# Side-chain replacements in a minibinder against a HeLo domain protein

The target is the prion-inhibition and propagation HeLo domain-containing protein from *Penicillium*.

Target sequence: MNSPEDAQDLELCFNKAHKDFTATLKSLIHTLQREGFTMENCWGVCDQLDLLDSLLGDMDELGPEMVLGVPQQPIFRGLPRSYFLDYKFQFDCLCIQTGLDDVRGILAECFYDDCAELACIGLESLLARFQF

Starting binder sequence: SLKSEEFKRAFDNRVAVRAAEIALKAAKKDQDLKAILELQKDVLKIEPEDSEDLRKAVKEVKEEVERLQQ

Predicted structure:
């Protein structure tokens, strides 16, 4: 634990990663709903999945650190601080990570007629599981 | 649609089983009773009749909780 400014910086970084993850996930769902999965957009879709992985990793690392930096604060993002310190937060991050890997598999098989629809169902389920 | 609901259920189940297996393996390596108890709460929400891997994971979590509570 360093200074109060360091703790606030960690929370700001977490909140930025969370905001970017949410926006990227919704944007990816929107892209797949509007365009499907095509040769023209496949690199962009893969880049968005890679960005989601990176942002999830940031949140996984920063969540416990953010909470430890402000021991007097009992609630973070509508959840008790214990959520971020217990295995529940880690399990939720792992579920999202595993789900993103599954979505990659769905798209990689290129079920031309169905793959984008099935990927969106998976991504929407991950968005609903995204509790933090 | 029914197809969409079935796919979503299968997706959610597969995700939870894989995550539980990874998390349980790590918790057992560290002998972390608290982690195992939290995993039990999440794993028990999964419908075990859908997957043999899930039934095995649920059984392992339950057995480890019983062992550590003795």
């Amino acid at each position: 634990m360093n200074s109060p400014e360091d703790a606030q910086d960690l929370e700001l970084c977490f909140n930025k990663a969370h905001k970017d993850f949410t926006a990227t996930l919704k944007s990816l769902i929107h892209t797949l709903q509007r365009e499907g999965f095509t040769m023209e957009n496949c690199w962009g879709v893969c880049d968005q999945l890679d960005l989601l992985d990176s942002l999830l990793g940031d949140m996984d690392e920063l969540g416990p650190e953010m909470v430890l930096g402000v021991p007097q604060q009992p609630i973070f993002r509508g959840l008790p601080r214990s959520y971020f310190l217990d295995y529940k937060f880690q399990f939720d991050c792992l579920c999202i990570q595993t789900g993103l890997d599954d979505v990659r598999g769905i798209l990689a098989e290129c079920f031309y007629d169905d793959c984008a629809e099935l990927a969106c169902i998976g991504l929407e389920s991950l968005l609903a599981r995204f509790q933090f | 649609s029914l197809k969409s609901e079935e796919f979503k259920r299968a997706f959610d189940n597969r995700v939870a089983v894989r995550a539980a297996e990874i998390a349980l393996k790590a918790a057992k390596k560290d002998q972390d009773l608290k982690a195992i108890l939290e995993l039990q709460k999440d794993v028990l929400k999964i419908e075990p009749e859908d997957s043999e891997d899930l039934r095995k994971a649920v059984k392992e979590v339950k057995e480890e909780v019983e062992r550590l509570q003795q």

All structures and effects on binding described here are computed, and none has been tested experimentally.

## 1. D42F

D42F is predicted to improve binding. On binder helix 2, Asp42 lies against the target's Lys88 and Phe91, forming a salt bridge with the lysine. Phenylalanine gives up the bridge but keeps both neighbours, suggesting that nonpolar packing is worth more here than the charge pair. This variant becomes the template.

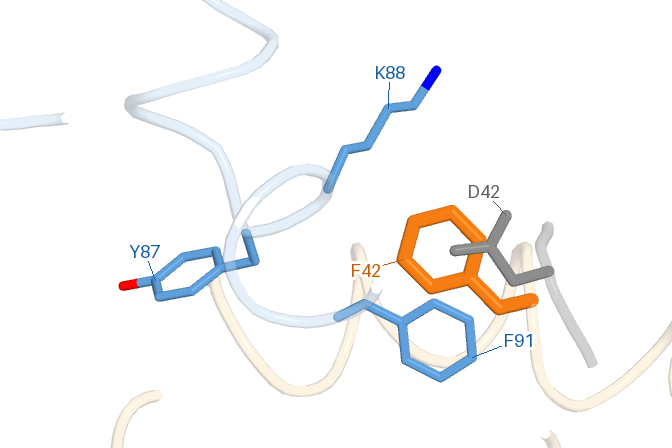
D42F, with the old side chain in gray, the new in orange, and target residues Tyr87, Lys88 and Phe91 in blue. Dashes in these pictures mark polar contacts in a single prediction; the discussion ignores those that don't recur across predictions.

## 2. K8E, R14K, L39R

Predicted binding for the K8E, R14K, L39R variant is far weaker than for the template, which is retained. Binder Lys8 originally rests on target Ile121, Arg14 pairs with target Asp102, and Leu39 grazes target Phe91. The variant cannot be placed reliably on the target, so the cause is unresolved.

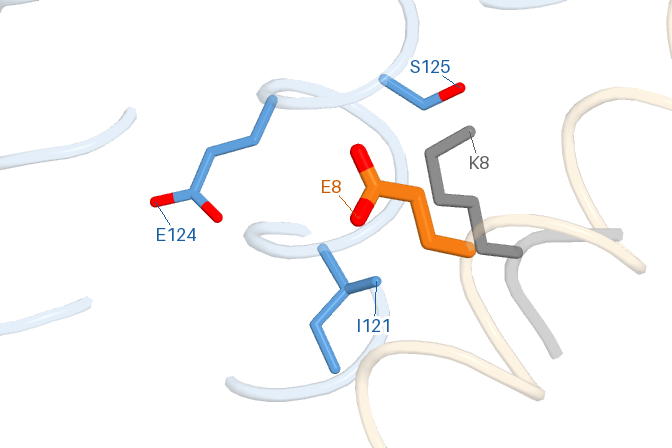
K8E beside target Ile121, Glu124 and Ser125.

## 3. F7I

Should F7I be made, recognition of the target is expected to deteriorate sharply. Phe7, on binder helix 1, lies against target Ile106, Leu118 and Ile121, whereas isoleucine yields no dependable complex. Both are hydrophobic, so the β-branched shape may suit this helical site poorly. The replacement is discarded.

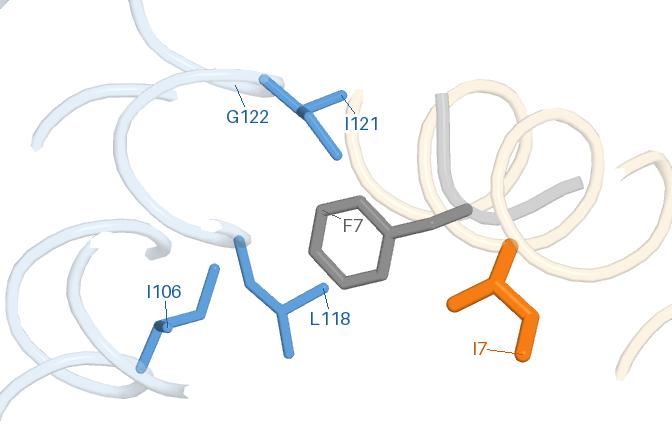
F7I superimposed on the template's pose, with target Ile106, Leu118 and Ile121.

## 4. F7K, A16Q, I22K, K25E

Together, F7K, A16Q, I22K and K25E are expected to leave binding about as it is. Binder Lys7 retains only Ile121 of the target's hydrophobic patch. Meanwhile, Gln16 reaches target Arg129, and Lys22 adds a hydrogen bond to target Thr98 and a salt bridge to target Asp101. Binder position 25 has no stable contact. Gains and losses may cancel, and the template is unchanged.

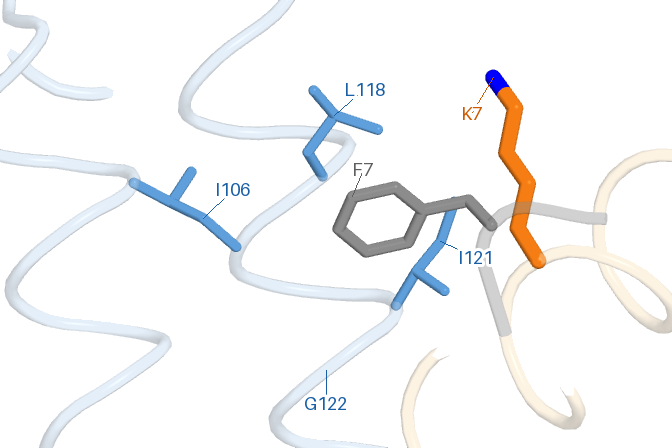
F7K beside target Ile106, Leu118 and Ile121.

## 5. K8A, A16Q, E38A

If K8A, A16Q and E38A are made, the binder is predicted to bind better. Where Ala16 only skims the surface, Gln16 packs against target Cys95 and Arg129 and hydrogen-bonds to the latter. Binder Asp12 also trades its hydrogen bond with target Ser125 for a salt bridge to that arginine. Ala8 largely withdraws from target Ile121, while Ala38 stays against target Tyr87. The polar network plausibly helps, although no replacement is isolated. All three enter the template.

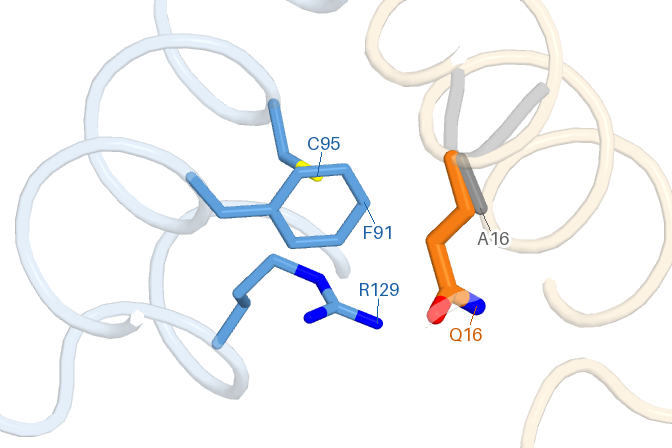
A16Q with target Phe91, Cys95 and Arg129.

## 6. F7L, K45A

F7L with K45A improves predicted binding, and both are carried forward. Binder Leu7 keeps target Ile121 but loses target Ile106 and Leu118, while binder position 45 makes no lasting contact before or after. These contacts do not explain the gain, though both new residues generally favor helices.

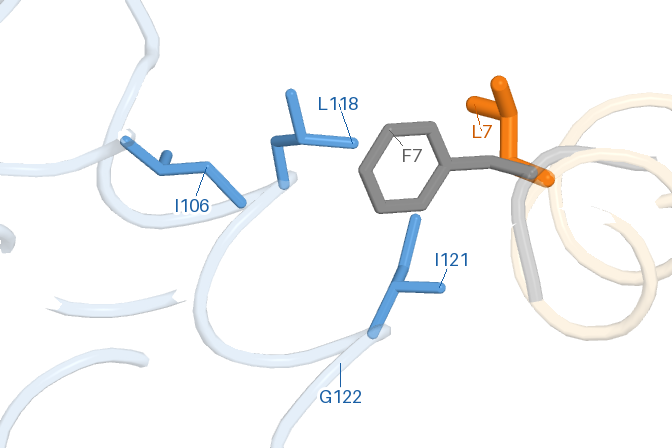
F7L near target Ile106, Leu118 and Ile121.

## 7. D12R, F42W

Modelled binding strength for the D12R, F42W variant is far below the template's. Binder Arg12 loses the salt bridge to target Arg129 and brings a like charge into its vicinity. Binder Trp42 hydrogen-bonds to the backbone of target Asp86 but abandons target Tyr87 and Phe91. Either loss could be responsible, and neither replacement is kept.

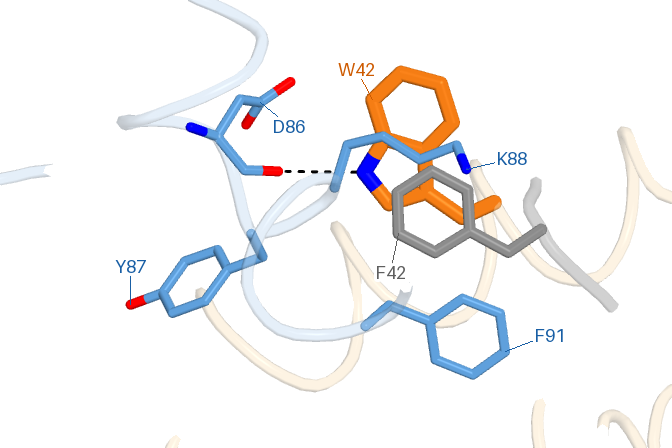
F42W with target Asp86, Tyr87, Lys88 and Phe91.

## 8. D12Y, A19E, I22L

With D12Y, A19E and I22L, recognition is predicted to deteriorate severely, and the template stands. No credible bound arrangement emerges. Binder Ala19 normally nestles among target Phe91, Leu94 and Cys95, probably a poor setting for a carboxylate, and Tyr12 cannot form the salt bridge to target Arg129. I22L, beside target Leu94, is chemically milder, but its share is unknown.

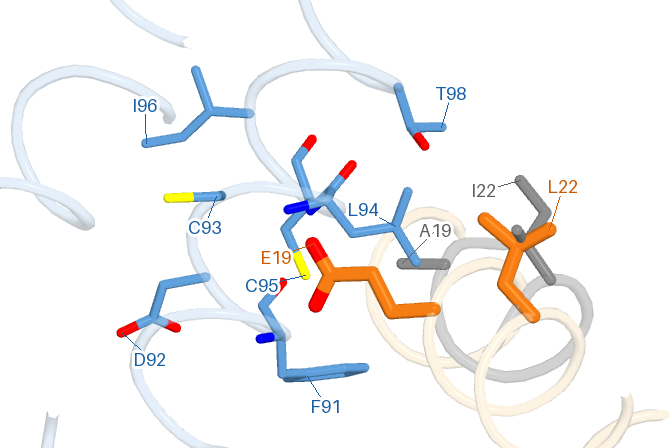
A19E and I22L overlaid on the template's pose, with target Phe91, Leu94, Cys95 and Thr98.

## 9. F11R, D12T, V15N, K34T

F11R, D12T, V15N and K34T are expected to weaken binding greatly and are not adopted. In the template, Phe11 fits against the target's Gly99, Asp102, Val103, Gly122 and Leu126, and Val15 covers target Cys95 and Gly99. Polar groups may be costly to bury there. Binder Asp12 and Lys34, partners of target Arg129 and Tyr87, also disappear, and the variant's placement is uncertain.

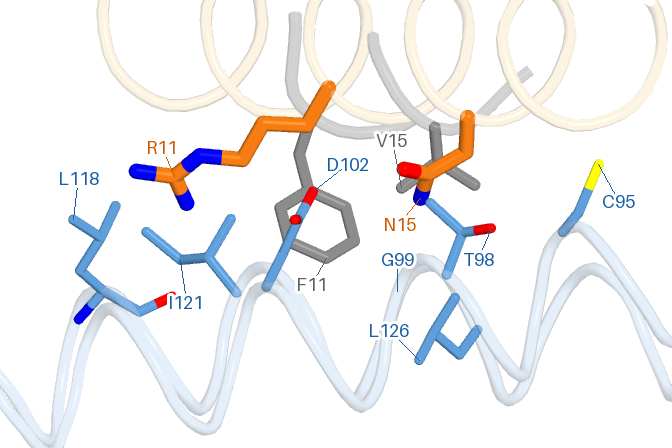
F11R and V15N superimposed on the template's pose, with target Cys95, Gly99, Asp102 and Leu126.

## 10. D32L

If D32L is made, the binder is predicted to bind far worse, so aspartate stays. Asp32, in a binder loop, only brushes target Tyr87 in this template, yet leucine leaves no well-defined complex. So slight a contact hardly explains the result; the aspartate may help shape the loop before helix 2.

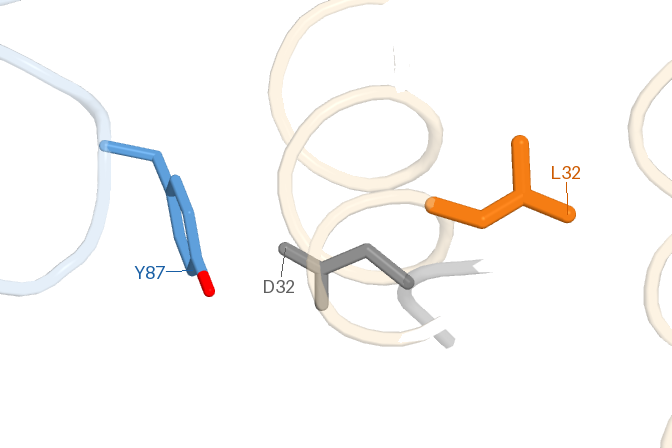
D32L overlaid on the template's pose, beside target Tyr87.

## 11. E21G, I22K, D50L, A57E

The combination of E21G, I22K, D50L and A57E improves computed binding and becomes the template. Like isoleucine, Lys22 lays its hydrocarbon portion against target Leu94, but its amine also hydrogen-bonds to target Thr98 and pairs with target Asp101. The other replaced positions have no persistent target contact. Lys22 is thus a plausible contributor, although effects on the binder's own fold cannot be excluded.

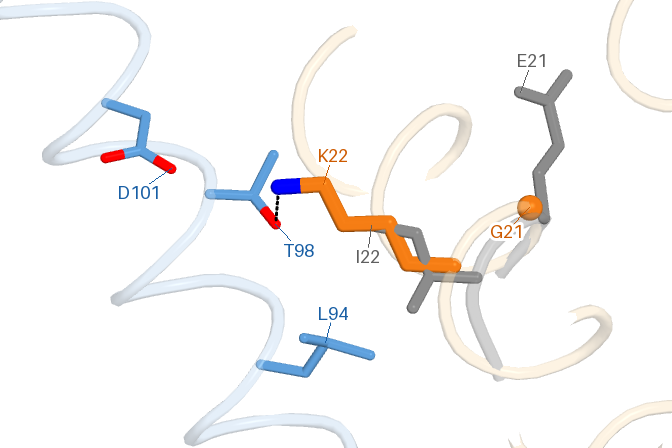
I22K and E21G with target Leu94, Thr98 and Asp101.

## 12. A8L, Q16W

Predicted affinity for the A8L, Q16W variant is much lower than for the template. Binder Leu8 makes fuller contact than alanine, meeting target Ile121, Glu124 and Ser125. Trp16, however, settles on target Phe91, forfeiting glutamine's contacts with target Cys95 and Arg129, and binder Asp32 loses its hydrogen bond to target Tyr87. Added bulk apparently cannot offset these losses, and both replacements are dropped.

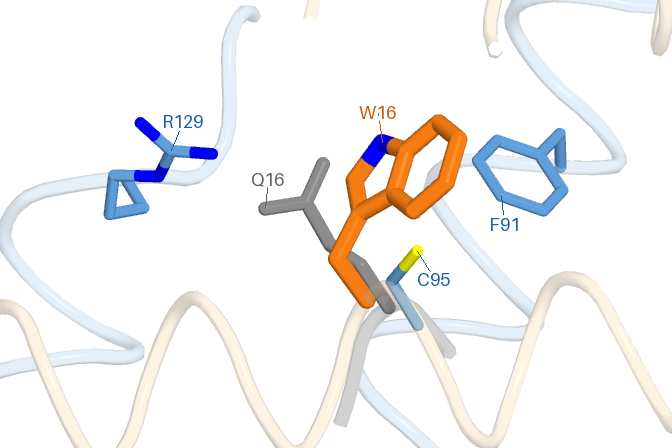
Q16W with target Phe91, Cys95 and Arg129.

## 13. F11H, V15D, D32L, F42I

Should F11H, V15D, D32L and F42I be made, modelled recognition deteriorates greatly, so the template is kept. The variant finds no reliable binding position. D32L is already damaging alone, which obscures any further cost of making binder positions 11 and 15 polar or removing the ring that meets target Tyr87, Lys88 and Phe91.

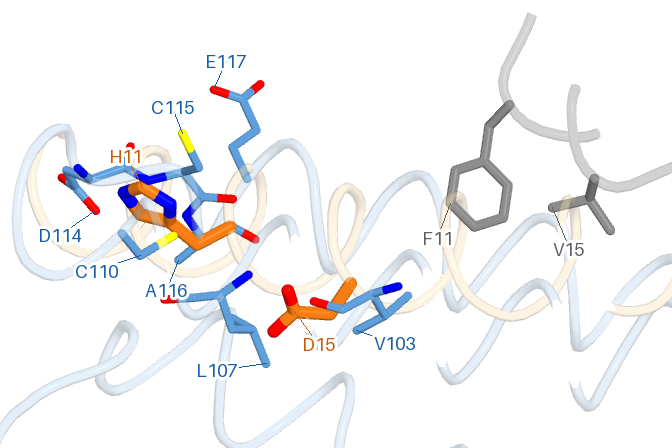
F11H and V15D superimposed on the template's pose, with target residues including Val103, Leu107 and Cys110.

## 14. L7D, R18H, A35L

L7D, R18H and A35L are expected to weaken binding and are not retained. Binder Arg18 lies along target Thr98 and forms a salt bridge with target Asp102, whereas the shorter, mostly neutral histidine scarcely reaches either. Asp7 and Leu35 still contact target Ile121 and Tyr87, respectively. Binder Gln16 and Lys22 lose their polar links to target Arg129 and Asp101, suggesting a broader loosening along helix 1.

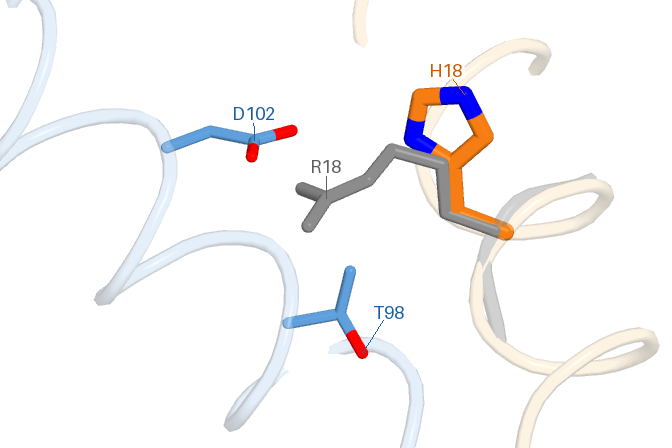
R18H beside target Thr98 and Asp102.

## 15. A8Y, Q16S

If A8Y and Q16S are made, predicted binding is far worse, and the template remains. Binder Tyr8 extends beyond alanine's reach to cover target Ile121, Glu124 and Ser125. Ser16 still hydrogen-bonds to target Arg129 but lacks glutamine's packing against it and target Cys95. Either the hydrogen bond alone is insufficient or bulk at position 8 is unfavorable, or possibly both.

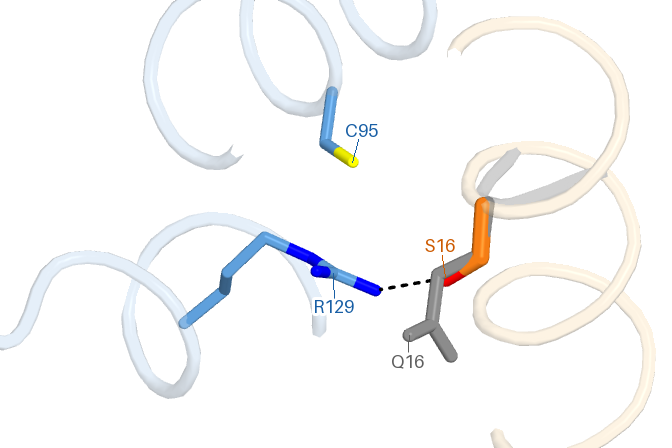
Q16S with target Cys95 and Arg129.

## 16. D12L, A19L

D12L with A19L strongly weakens computed binding and is set aside. Binder Leu12 touches target Ser125 and Arg129 but cannot preserve the salt bridge, and binder Gln16 also parts from that arginine. Leu19 keeps target Leu94 and Cys95 yet loses target Phe91, perhaps because a larger side chain prevents close approach of the helices.

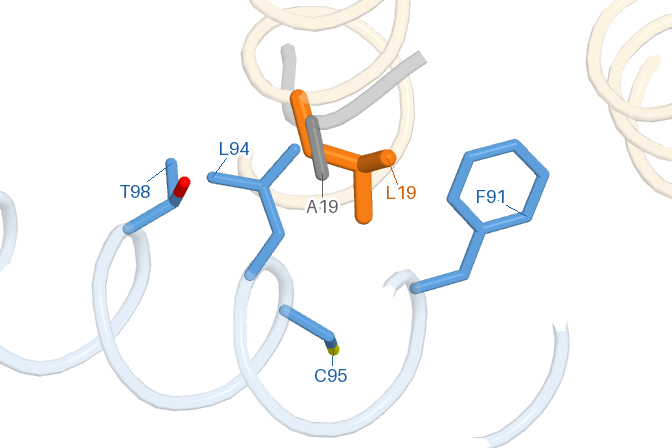
A19L with target Phe91, Leu94, Cys95 and Thr98.

## 17. R14H, A20S, D32E

Expected binding strength for the R14H, A20S, D32E variant is far lower than for the template, and it is rejected. The replacements alter the binder's salt-bridge partner for target Asp102, its methyl group against target Phe91, and its hydrogen-bond partner for target Tyr87, respectively. Without a trustworthy complex, their effects cannot be separated.

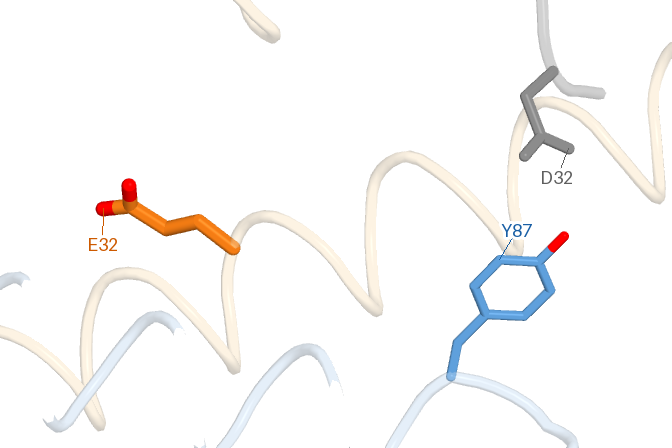
D32E overlaid on the template's pose, beside target Tyr87.

## The final design and what the predictions favor

The best design is variant 11, which carries F7L, K8A, A16Q, E21G, I22K, E38A, D42F, K45A, D50L and A57E. It is predicted to bind far better than the starting binder, through a confidently modelled interface.

Final binder sequence: SLKSEELARAFDNRVQVRAAGKALKAAKKDQDLKAILALQKFVLAIEPELSEDLRKEVKEVKEEVERLQQ

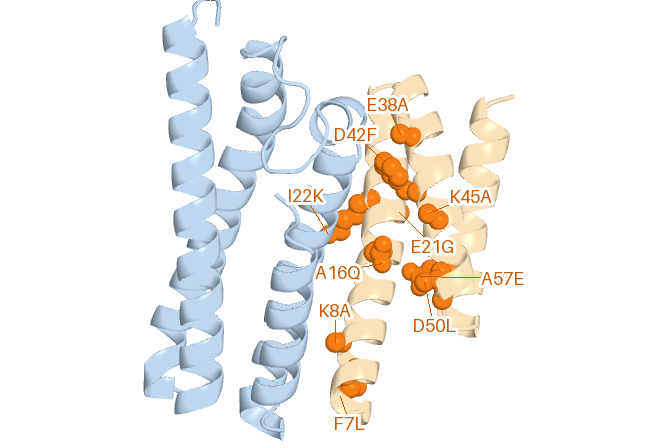
The final complex, with the target in pale blue, the binder in pale orange, and side chains that differ from the start as orange spheres.

The predictions favor a nonpolar stripe along binder helix 1. It comprises leucine at 7 against target Ile121, phenylalanine at 11 over target Gly99 and Gly122, valine at 15 against target Cys95, and small alanines at 19 and 20 against target Phe91. Complementary polar residues flank it: binder Asp12 and Gln16 engage target Arg129, while binder Arg14, Arg18 and Lys22 meet the target's acidic Asp102 and Asp101. Further along, the models favor phenylalanine at binder position 42 against target Tyr87, Lys88 and Phe91, and aspartate at loop position 32.

Single replacements support Phe42 and argue against Ile7 and Leu32 in the binder. The remaining cautions come from combined replacements and are less certain. They point to avoiding polar residues at binder positions 11 and 15, charge or bulk at 19, large hydrophobic groups at 8, tryptophan at 16 or 42, and the loss of the acid at 12 or the arginines at 14 and 18.